# Side-chain swaps in a minibinder for tasselseed-2

The target was sex determination protein tasselseed-2, from Mesangiospermae.

Target sequence: MADDAGRGSSAAAAKKGRLEGKIALITGGASGLGKATAHEFIQEGASVVIADVNSALGVETAQELGPQAHFVHCDVTVEESVAAAVDATVAKHGRLDVMFNNAGIVGALSGTSEVASLDLGQFDRVMSVNVRGTLAGIKHAMRVMAPAGSGSILCMASISGLLGGLGTYPYAVSKLAVAGLVKTAAAELSRHGVRINCISPHAVPTPLVLEQFSQLYPGADQAQLAAIIGGLGELKGATCEAVDVAKAAVYLASDDAKYVSGQNLVVDGGFTTYKNMNMPPRKPQGQE

Starting binder: SAFKRLMIKVRAHLSLALGEDQESPEYDRLVKAVKNEIKEFIRLYREGKAEFTEENKEEAEDMLKQYLGDNWKEVWDELFS

A model of the two together, with the target as the first chain:
Amino acid sequence: MADDAGRGSSAAAAKKGRLEGKIALITGGASGLGKATAHEFIQEGASVVIADVNSALGVETAQELGPQAHFVHCDVTVEESVAAAVDATVAKHGRLDVMFNNAGIVGALSGTSEVASLDLGQFDRVMSVNVRGTLAGIKHAMRVMAPAGSGSILCMASISGLLGGLGTYPYAVSKLAVAGLVKTAAAELSRHGVRINCISPHAVPTPLVLEQFSQLYPGADQAQLAAIIGGLGELKGATCEAVDVAKAAVYLASDDAKYVSGQNLVVDGGFTTYKNMNMPPRKPQGQE
Amino acid sequence: SAFKRLMIKVRAHLSLALGEDQESPEYDRLVKAVKNEIKEFIRLYREGKAEFTEENKEEAEDMLKQYLGDNWKEVWDELFS
């Protein structure tokens, strides 16, 4: 214990939050990965406005997250609602440093997995939330960040946007489009000092994913569903958790990522980067 | 409609104001933004560019009551006095 008061202060200063003083707006922030990200942002010193269409849950979540969290009502399918959430955040805090376009839906599972019978109404609904809602968030965040000459925009994608066959047609196409929005916008945004990136996580047992899986496995309880989701991963000894995705968001939002833009940060334990061949066992399991 | 767009903006600012200390500068800025939005809508109505029915007026009043509590009347009177 060579630490005195001055040296203890130095160690505490080294643990100063990576997002200290930053103002973040997170869509879909009342639950799941959005809530987990709001929590990690606050732990890193940010003030967070959580935006969600579910006002009762949003108020509850903001209270749980503490005094650095506030709630704003926002329906991302209504552009004026996105604009209003951005404007209210700026009215409250005087600035917007981080915009996280996290709101998303999976949509109906019925009529969305076979192309010959695809329900294009369900496709349009998923696209309106996941793609148009994300683009509205990019548009209105940029409107306030460009004059400031700084900002970080994050968009939630998915491994379903990297490999075919991992999700329904509407969801998978929507998440591919989100990655495309990021690449497209990065070219323009860079000229204004604004970075934009997306995150593509593996499945995490959030309320959204658990609901999706409960429809696939109607007799399973939540523990069984979580075990199924965890068993899908490739990385032995680890499963993708909400905090893993939230910490990726912290990095991309922070000044540590000042030279990272246009990128898709994949948080999947290697799931999408290779394919293992299912070779027959070379030798029957022997016990020695 | 112009009124529906107004109420979207007002709801966003007021939902955020609900979490603020009513004596804070943040609360004051959010309420001022609400007043400015309603004043702009009233201007459009007077120019014949928007409808403002008695039903719309009641809806606006109810939203101010819901989010501003005891302060709703002062804001209302300032806008419609």
């Amino acid at each position: 214990m060579a630490d005195d008061a001055g040296r203890g202060s130095s160690a505490a200063a080294a643990k100063k939050g990576r997002l200290e003083g930053k103002i973040a707006l997170i869509t879909g922030g009342a639950s799941g990965l959005g809530k987990a990200t709001a929590h990690e942002f606050i732990q890193e010193g940010a003030s967070v406005v959580i935006a969600d269409v579910n006002s009762a849950l949003g108020v509850e979540t903001a209270q749980e997250l503490g005094p650095q969290a506030h709630f704003v009502h926002c329906d991302v399918t209504v552009e004026e609602s996105v604009a209003a959430a951005v404007d209210a955040t700026v009215a409250k805090h005087g600035r917007l440093d981080v915009m996280f376009n996290n709101a998303g839906i999976v949509g109906a599972l019925s009529g969305t997995s076979e192309v010959a019978s695809l329900d294009l109404g369900q496709f349009d609904r998923v696209m309106s939330v996941n793609v148009r809602g994300t683009l509205a968030g990019i548009k209105h965040a940029m409107r306030v960040m460009a004059p400031a000459g700084s900002g970080s925009i994050l968009c939630m994608a998915s491994i379903s946007g990297l490999l075919g066959g991992l999700g329904t047609y509407p969801y998978a196409v929507s998440k591919l489009a989100v990655a495309g929005l990021v690449k497209t916008a990065a070219a323009e945004l860079s000229r204004h000092g604004v970075r934009i990136n997306c995150i593509s996580p593996h499945a995490v047992p959030t309320p959204l994913v658990l609901e999706q899986f409960s429809q696939l496995y109607p007799g399973a309880d939540q523990a069984q569903l979580a075990a199924i989701i965890g068993g899908l991963g490739e990385l032995k000894g680890a499963t993708c958790e909400a905090v893993d995705v939230a910490k990726a968001a912290v990095y991309l939002a922070s000044d540590d990522a000042k030279y990272v833009s246009g990128q898709n940060l994949v948080v999947d334990g290697g799931f999408t980067t290779y394919k293992n061949m299912n070779m027959p066992p070379r030798k029957p399991q022997g016990q020695e | 409609s112009a009124f529906k767009r107004l109420m979207i903006k007002v709801r966003a600012h007021l939902s955020l104001a609900l979490g603020e200390d009513q004596e804070s500068p943040e609360y004051d800025r959010l309420v001022k933004a609400v007043k400015n939005e309603i004043k702009e809508f009233i201007r459009l109505y007077r120019e014949g560019k928007a409808e403002f029915t008695e039903e719309n007026k009641e809806e606006a009043e109810d939203m101010l009551k819901q989010y501003l509590g005891d302060n709703w009347k002062e804001v209302w009177d300032e806008l419609f006095s």

Every structure and binding effect described here was computed, and none was measured.

## The first helix and its neighbours

Let's begin with the binder swap A12E, in the first helix, where alanine rested against target A84. The result was a large predicted loss. The mutant could not be placed reliably on the target, perhaps because a long, charged side chain did not fit where a methyl group had been.

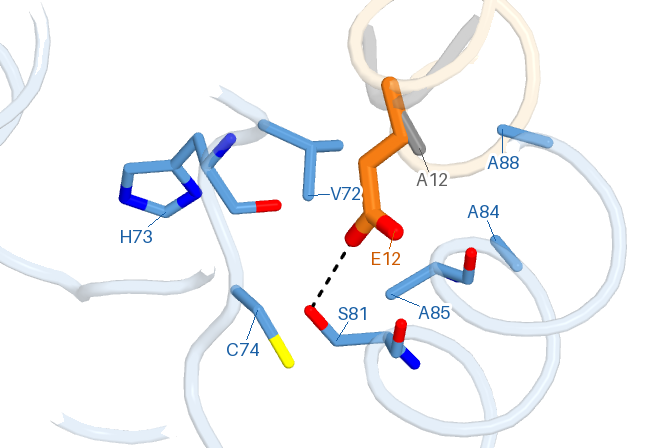
Binder swap A12E near target S81, A84 and A88, with the old side chain in gray, the new one in orange and target residues in blue. Only one of the repeated predictions is pictured each time, with dashes for its possible hydrogen bonds; only those that persist from model to model count as bonds in the text.

One helical turn away, I8K replaced an isoleucine that lay against target E80 and S81. Predicted affinity was far lower, and no dependable binding position emerged. You might have expected lysine to pair with that glutamate, but the isoleucine's packing probably mattered more.

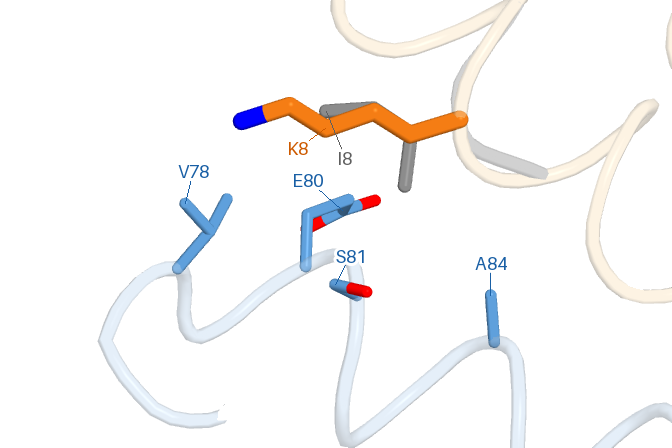
I8K, laid onto the baseline's pose, beside target V78, E80 and S81.

The next mutant combined L16D in the first helix with E26S and L30E in the second. All three original residues touched target K92, both leucines met target A88, and binder L16 also reached target V49 and H70. Together the swaps were predicted to be very harmful, leaving the complex uncertain. Burying acids in place of leucines was a plausible cost, though no single swap could be blamed.

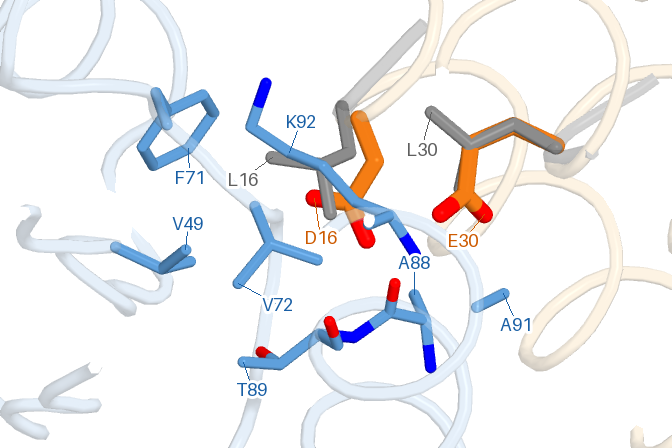
L16D and L30E, laid onto the baseline's pose, near target V49, A88 and K92.

What about L16Y alone, at that same leucine among target V49, H70, A88 and K92? It brought a large predicted loss. There was no trustworthy model of the complex, but tyrosine may have been too bulky, or too polar at its tip, for this space.

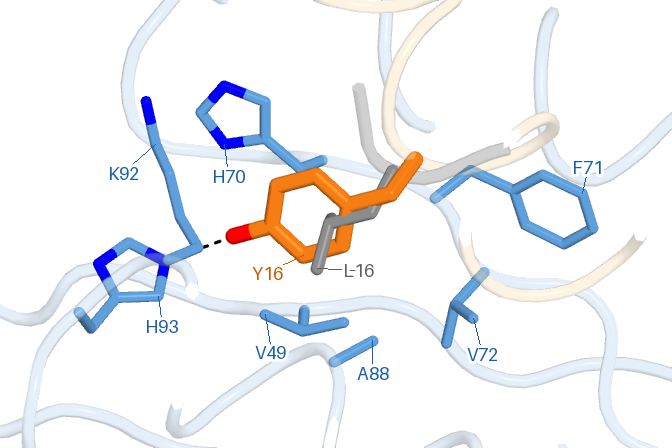
L16Y among target V49, H70, A88 and K92.

Then came K9G, E20A and R29L together. Binder K9 only grazed target A84. The binder's loop residue E20 made a hydrogen bond to target H70 and a salt bridge to target K92, while binder R29 hydrogen-bonded to the target backbone at A91 and K92. Predicted affinity was much lower, with no settled placement. The replacement side chains could not make those polar links, and glycine can loosen a helix, so several causes were possible.

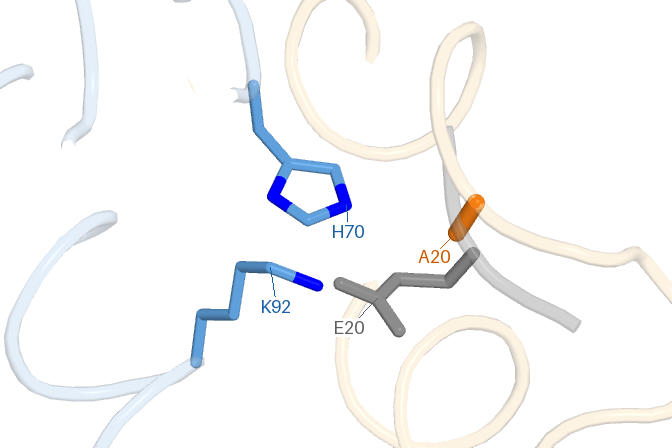
E20A beside target H70 and K92.

Another mutant joined I8K, A12L and G19K. The isoleucine had touched target E80 and S81, the alanine had met target A84, and the glycine's backbone had hydrogen-bonded to target H70. This set was predicted to be very harmful and gave no credible complex. Since I8K alone had produced a large loss, we learned little about its companions.

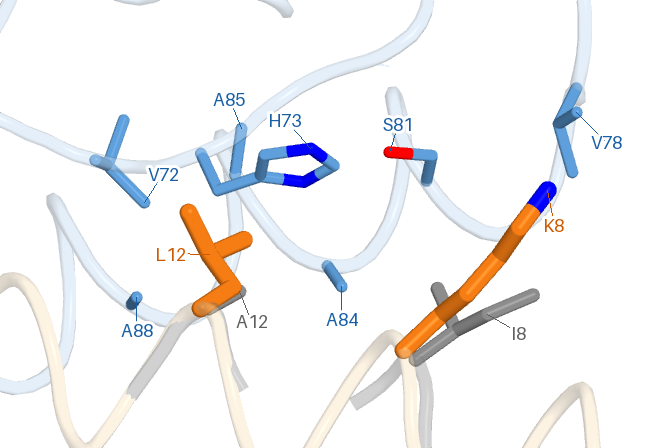
I8K and A12L, laid onto the baseline's pose, near target V78, S81 and A84.

## Along the target strand at H70 to H73

With the starting design still the baseline, S15W changed a first-helix serine that touched target V72 and hydrogen-bonded to the backbone of target H73. Here we saw a large predicted gain, and the mutant became the baseline. Tryptophan spread across the target's strand residues F71, V72 and H73 and reached its helix residues S55 and V59. That broad packing apparently outweighed losing both the serine's hydrogen bond and binder R11's contact with target H73.

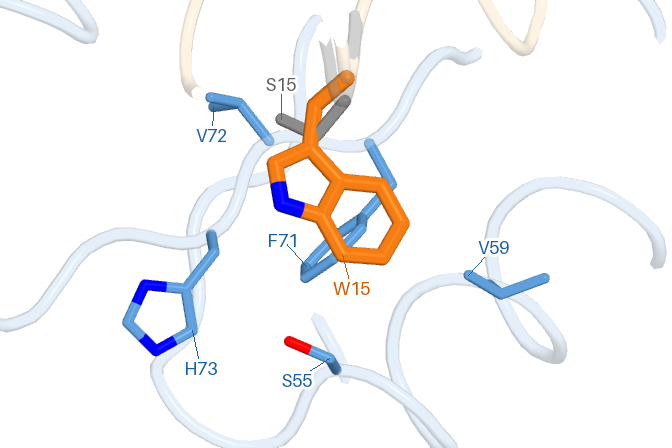
S15W with target S55, V59, F71, V72 and H73.

On this background came I8H, L16I and G19L. Binder I8 had met target E80 and S81, binder L16 sat among target V49, H70, V72, A88 and K92, and the glycine held its backbone bond to target H70. The combination gave a large predicted loss. Histidine kept the same partners, while isoleucine lost target V72 but formed a backbone hydrogen bond with target F71. The new leucine touched target A62 and Q63 instead of bonding to H70. Binder H13 also lost target D87, and binder R29 its bond to target A91, suggesting that the binder had shifted.

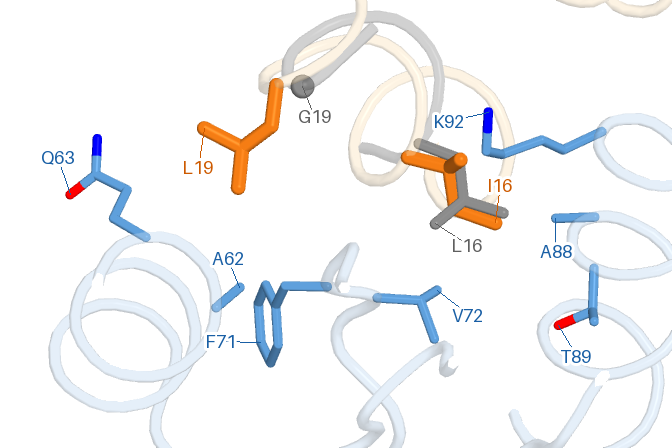
L16I and G19L with target A62, Q63, F71 and A88.

G19L was then tried alone, replacing just the glycine bonded to target H70. Predicted affinity was far lower, and the binder had no reliable position. This swap could therefore have accounted for the preceding loss. Every mutant with a side chain here had fared badly, probably because the helix needed to approach the strand closely.

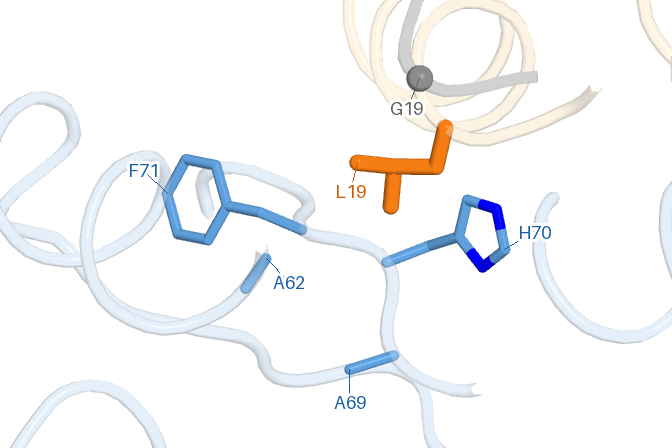
G19L, laid onto the baseline's pose, near target A62, H70 and F71.

## The target helix at E80 to K92 and the adjoining strand

Now consider H13Y, at a first-helix histidine lying against target D87 and A88. It was predicted to be harmless but no better, so the baseline stayed. Tyrosine kept both partners and added target A91, a contact that seemed to be worth little.

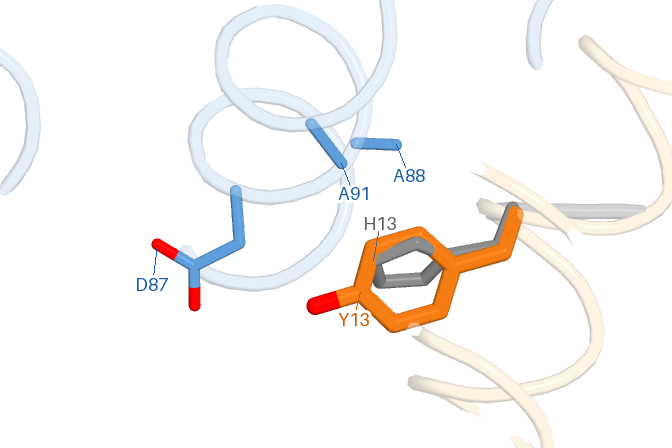
H13Y beside target D87, A88 and A91.

The following mutant carried W15Y, E20D and E26H. The tryptophan had covered target S55, V59 and F71 to H73, binder E20 had bonded to target H70 and K92, and binder E26 had leaned on that lysine. The outcome was a predicted loss. Aspartate preserved both polar links, and histidine added a hydrogen bond to target K92. Tyrosine stayed on the strand and hydrogen-bonded to target S55, but no longer reached target V59. Its smaller ring was a possible cause, although the swaps were not separated.

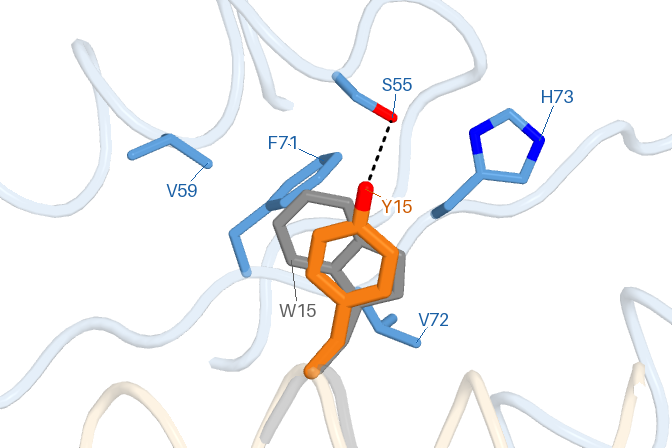
W15Y with target S55, V59 and F71 to H73.

K9R altered the first-helix lysine that only brushed target A84. Predicted affinity was higher, and the swap joined S15W in the baseline. Arginine lay against target E80, A84 and D87 and formed salt bridges with both acids, while binder H13 lost touch with target D87. The broad, positively charged end of arginine probably spanned the two acids better than lysine could.

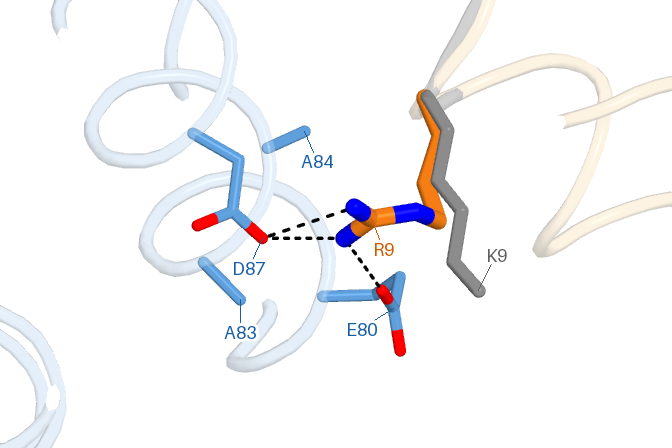
K9R with target E80, A84 and D87.

Next, E26S arrived with A60L and E61K. Binder E26 had rested on target K92, whereas the other two residues, in the binder's third helix, had no lasting contact with the target. The trio was predicted to be helpful, and all three entered the baseline. Serine still touched target K92 and now hydrogen-bonded to its backbone, though binder E20 lost its bond to target H70. The short hydroxyl side chain may have suited this spot. The third-helix replacements still made no steady contact, but an indirect contribution could not be excluded.

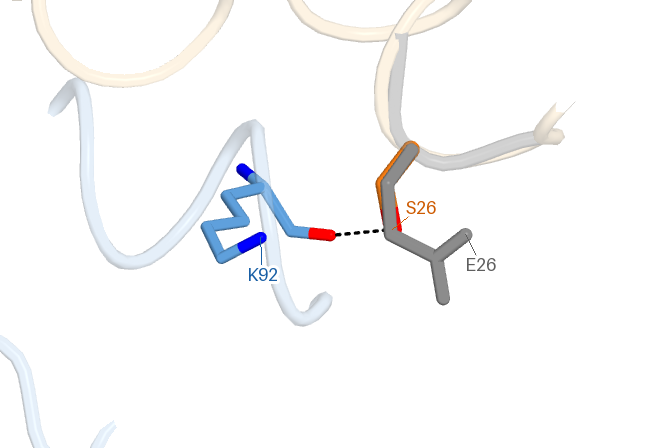
E26S beside target K92.

I8F, H13Y and W15S were then combined. In the baseline, the isoleucine met target E80 and S81, the histidine again touched target D87 along with A88, and the tryptophan covered target S55, V59 and F71 to H73. Predicted affinity was about unchanged, and the baseline was kept.

Phenylalanine met target V78 and S81, and tyrosine kept the histidine's partners. Serine retained the strand contacts and hydrogen-bonded to the backbone of target H73. Elsewhere, binder R11 regained target H73, binder L16 made a backbone bond with target F71, and binder E20 settled against target K92. Binder S26 lost its hydrogen bond, and binder L30 its contact with target A91. Given tryptophan's earlier benefit, the phenylalanine or these rearrangements may have compensated for its removal, but the contacts did not tell us which.

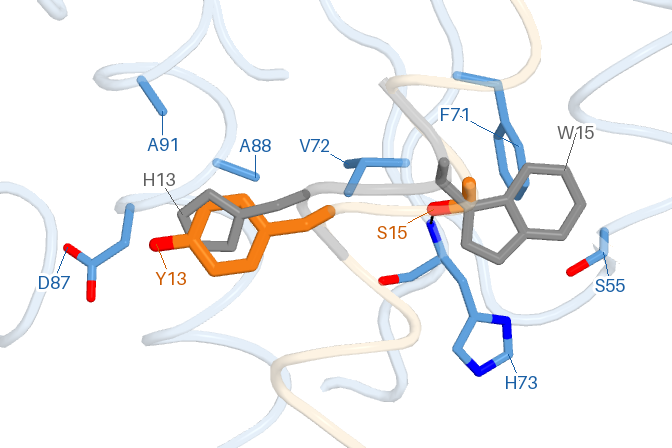
W15S and H13Y with target F71, V72, H73, D87 and A88.

## Between target H70 and K92

In the binder's loop, E20Q replaced the glutamate that formed a salt bridge with target K92. The swap was predicted to be harmless, with no gain, and was not kept. Glutamine hydrogen-bonded to target H70 and K92, while binder S26 lost its bond to the target backbone. Neutral hydrogen bonds could apparently stand in for the charge pair.

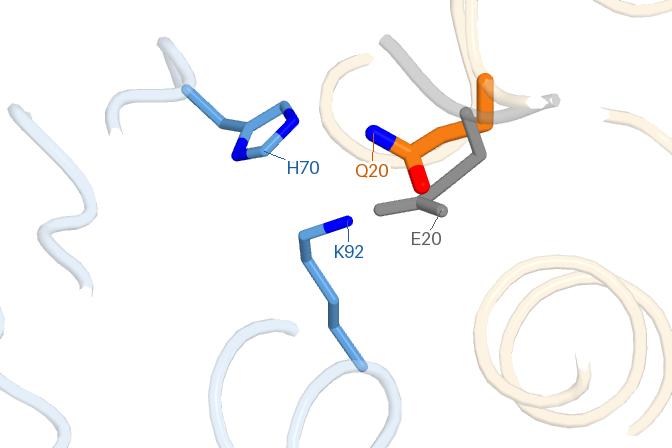
E20Q with target H70 and K92.

L16I, on its own, changed the leucine nestled among target V49, H70, V72, A88 and K92. Predicted affinity held about level, so the baseline stood. Isoleucine kept all those partners. Binder E20 leaned on target H70 and K92 and regained its hydrogen bond to the histidine, while binder S26 lost its own to the lysine. Set beside the tyrosine and aspartate mutants, this suggested a site suited to a medium-sized, nonpolar side chain.

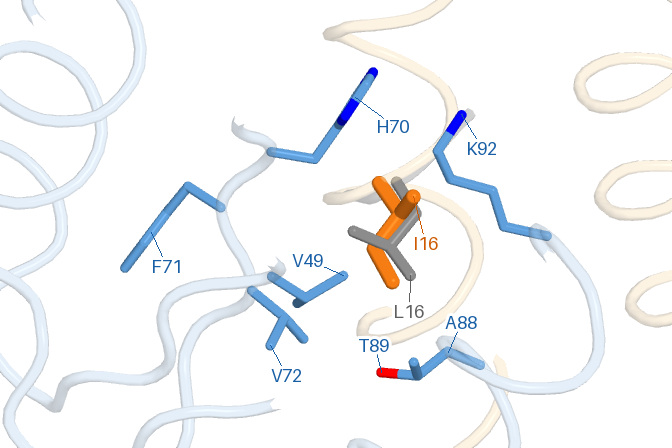
L16I among target V49, H70, V72, A88 and K92.

## The whole interface

The best design carried K9R, S15W, E26S, A60L and E61K. Its predicted affinity was far higher than the start's, and its interface was modelled with confidence.

Best binder: SAFKRLMIRVRAHLWLALGEDQESPSYDRLVKAVKNEIKEFIRLYREGKAEFTEENKEELKDMLKQYLGDNWKEVWDELFS

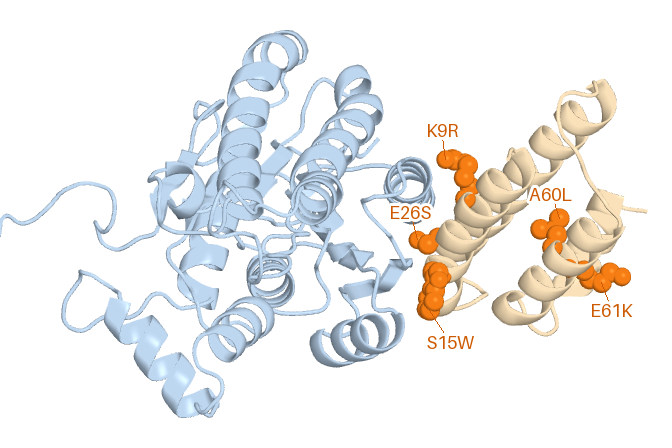
The whole final complex, with the target in pale blue, the binder in pale orange and side chains that differ from the start as orange spheres.

So what did this target want from a binder? The predictions favored a first helix with tryptophan at 15, reaching from the target strand to S55 and V59, and arginine at 9, bridging target E80 and D87. Serine at 15 kept pace only in the company of other swaps. They also favored leucine or isoleucine at binder position 16, a nonpolar residue such as isoleucine at 8, and small residues at the close approaches: alanine at 12 and glycine at 19. Binder position 13 accepted histidine or tyrosine.

Around target K92, glutamate or glutamine served at binder position 20. The best design also placed its S26, R29 and L30 there, although none of those positions was tested alone. The swaps to avoid, each predicted to be very harmful by itself, were lysine at 8, glutamate at 12, tyrosine at 16 and leucine at 19.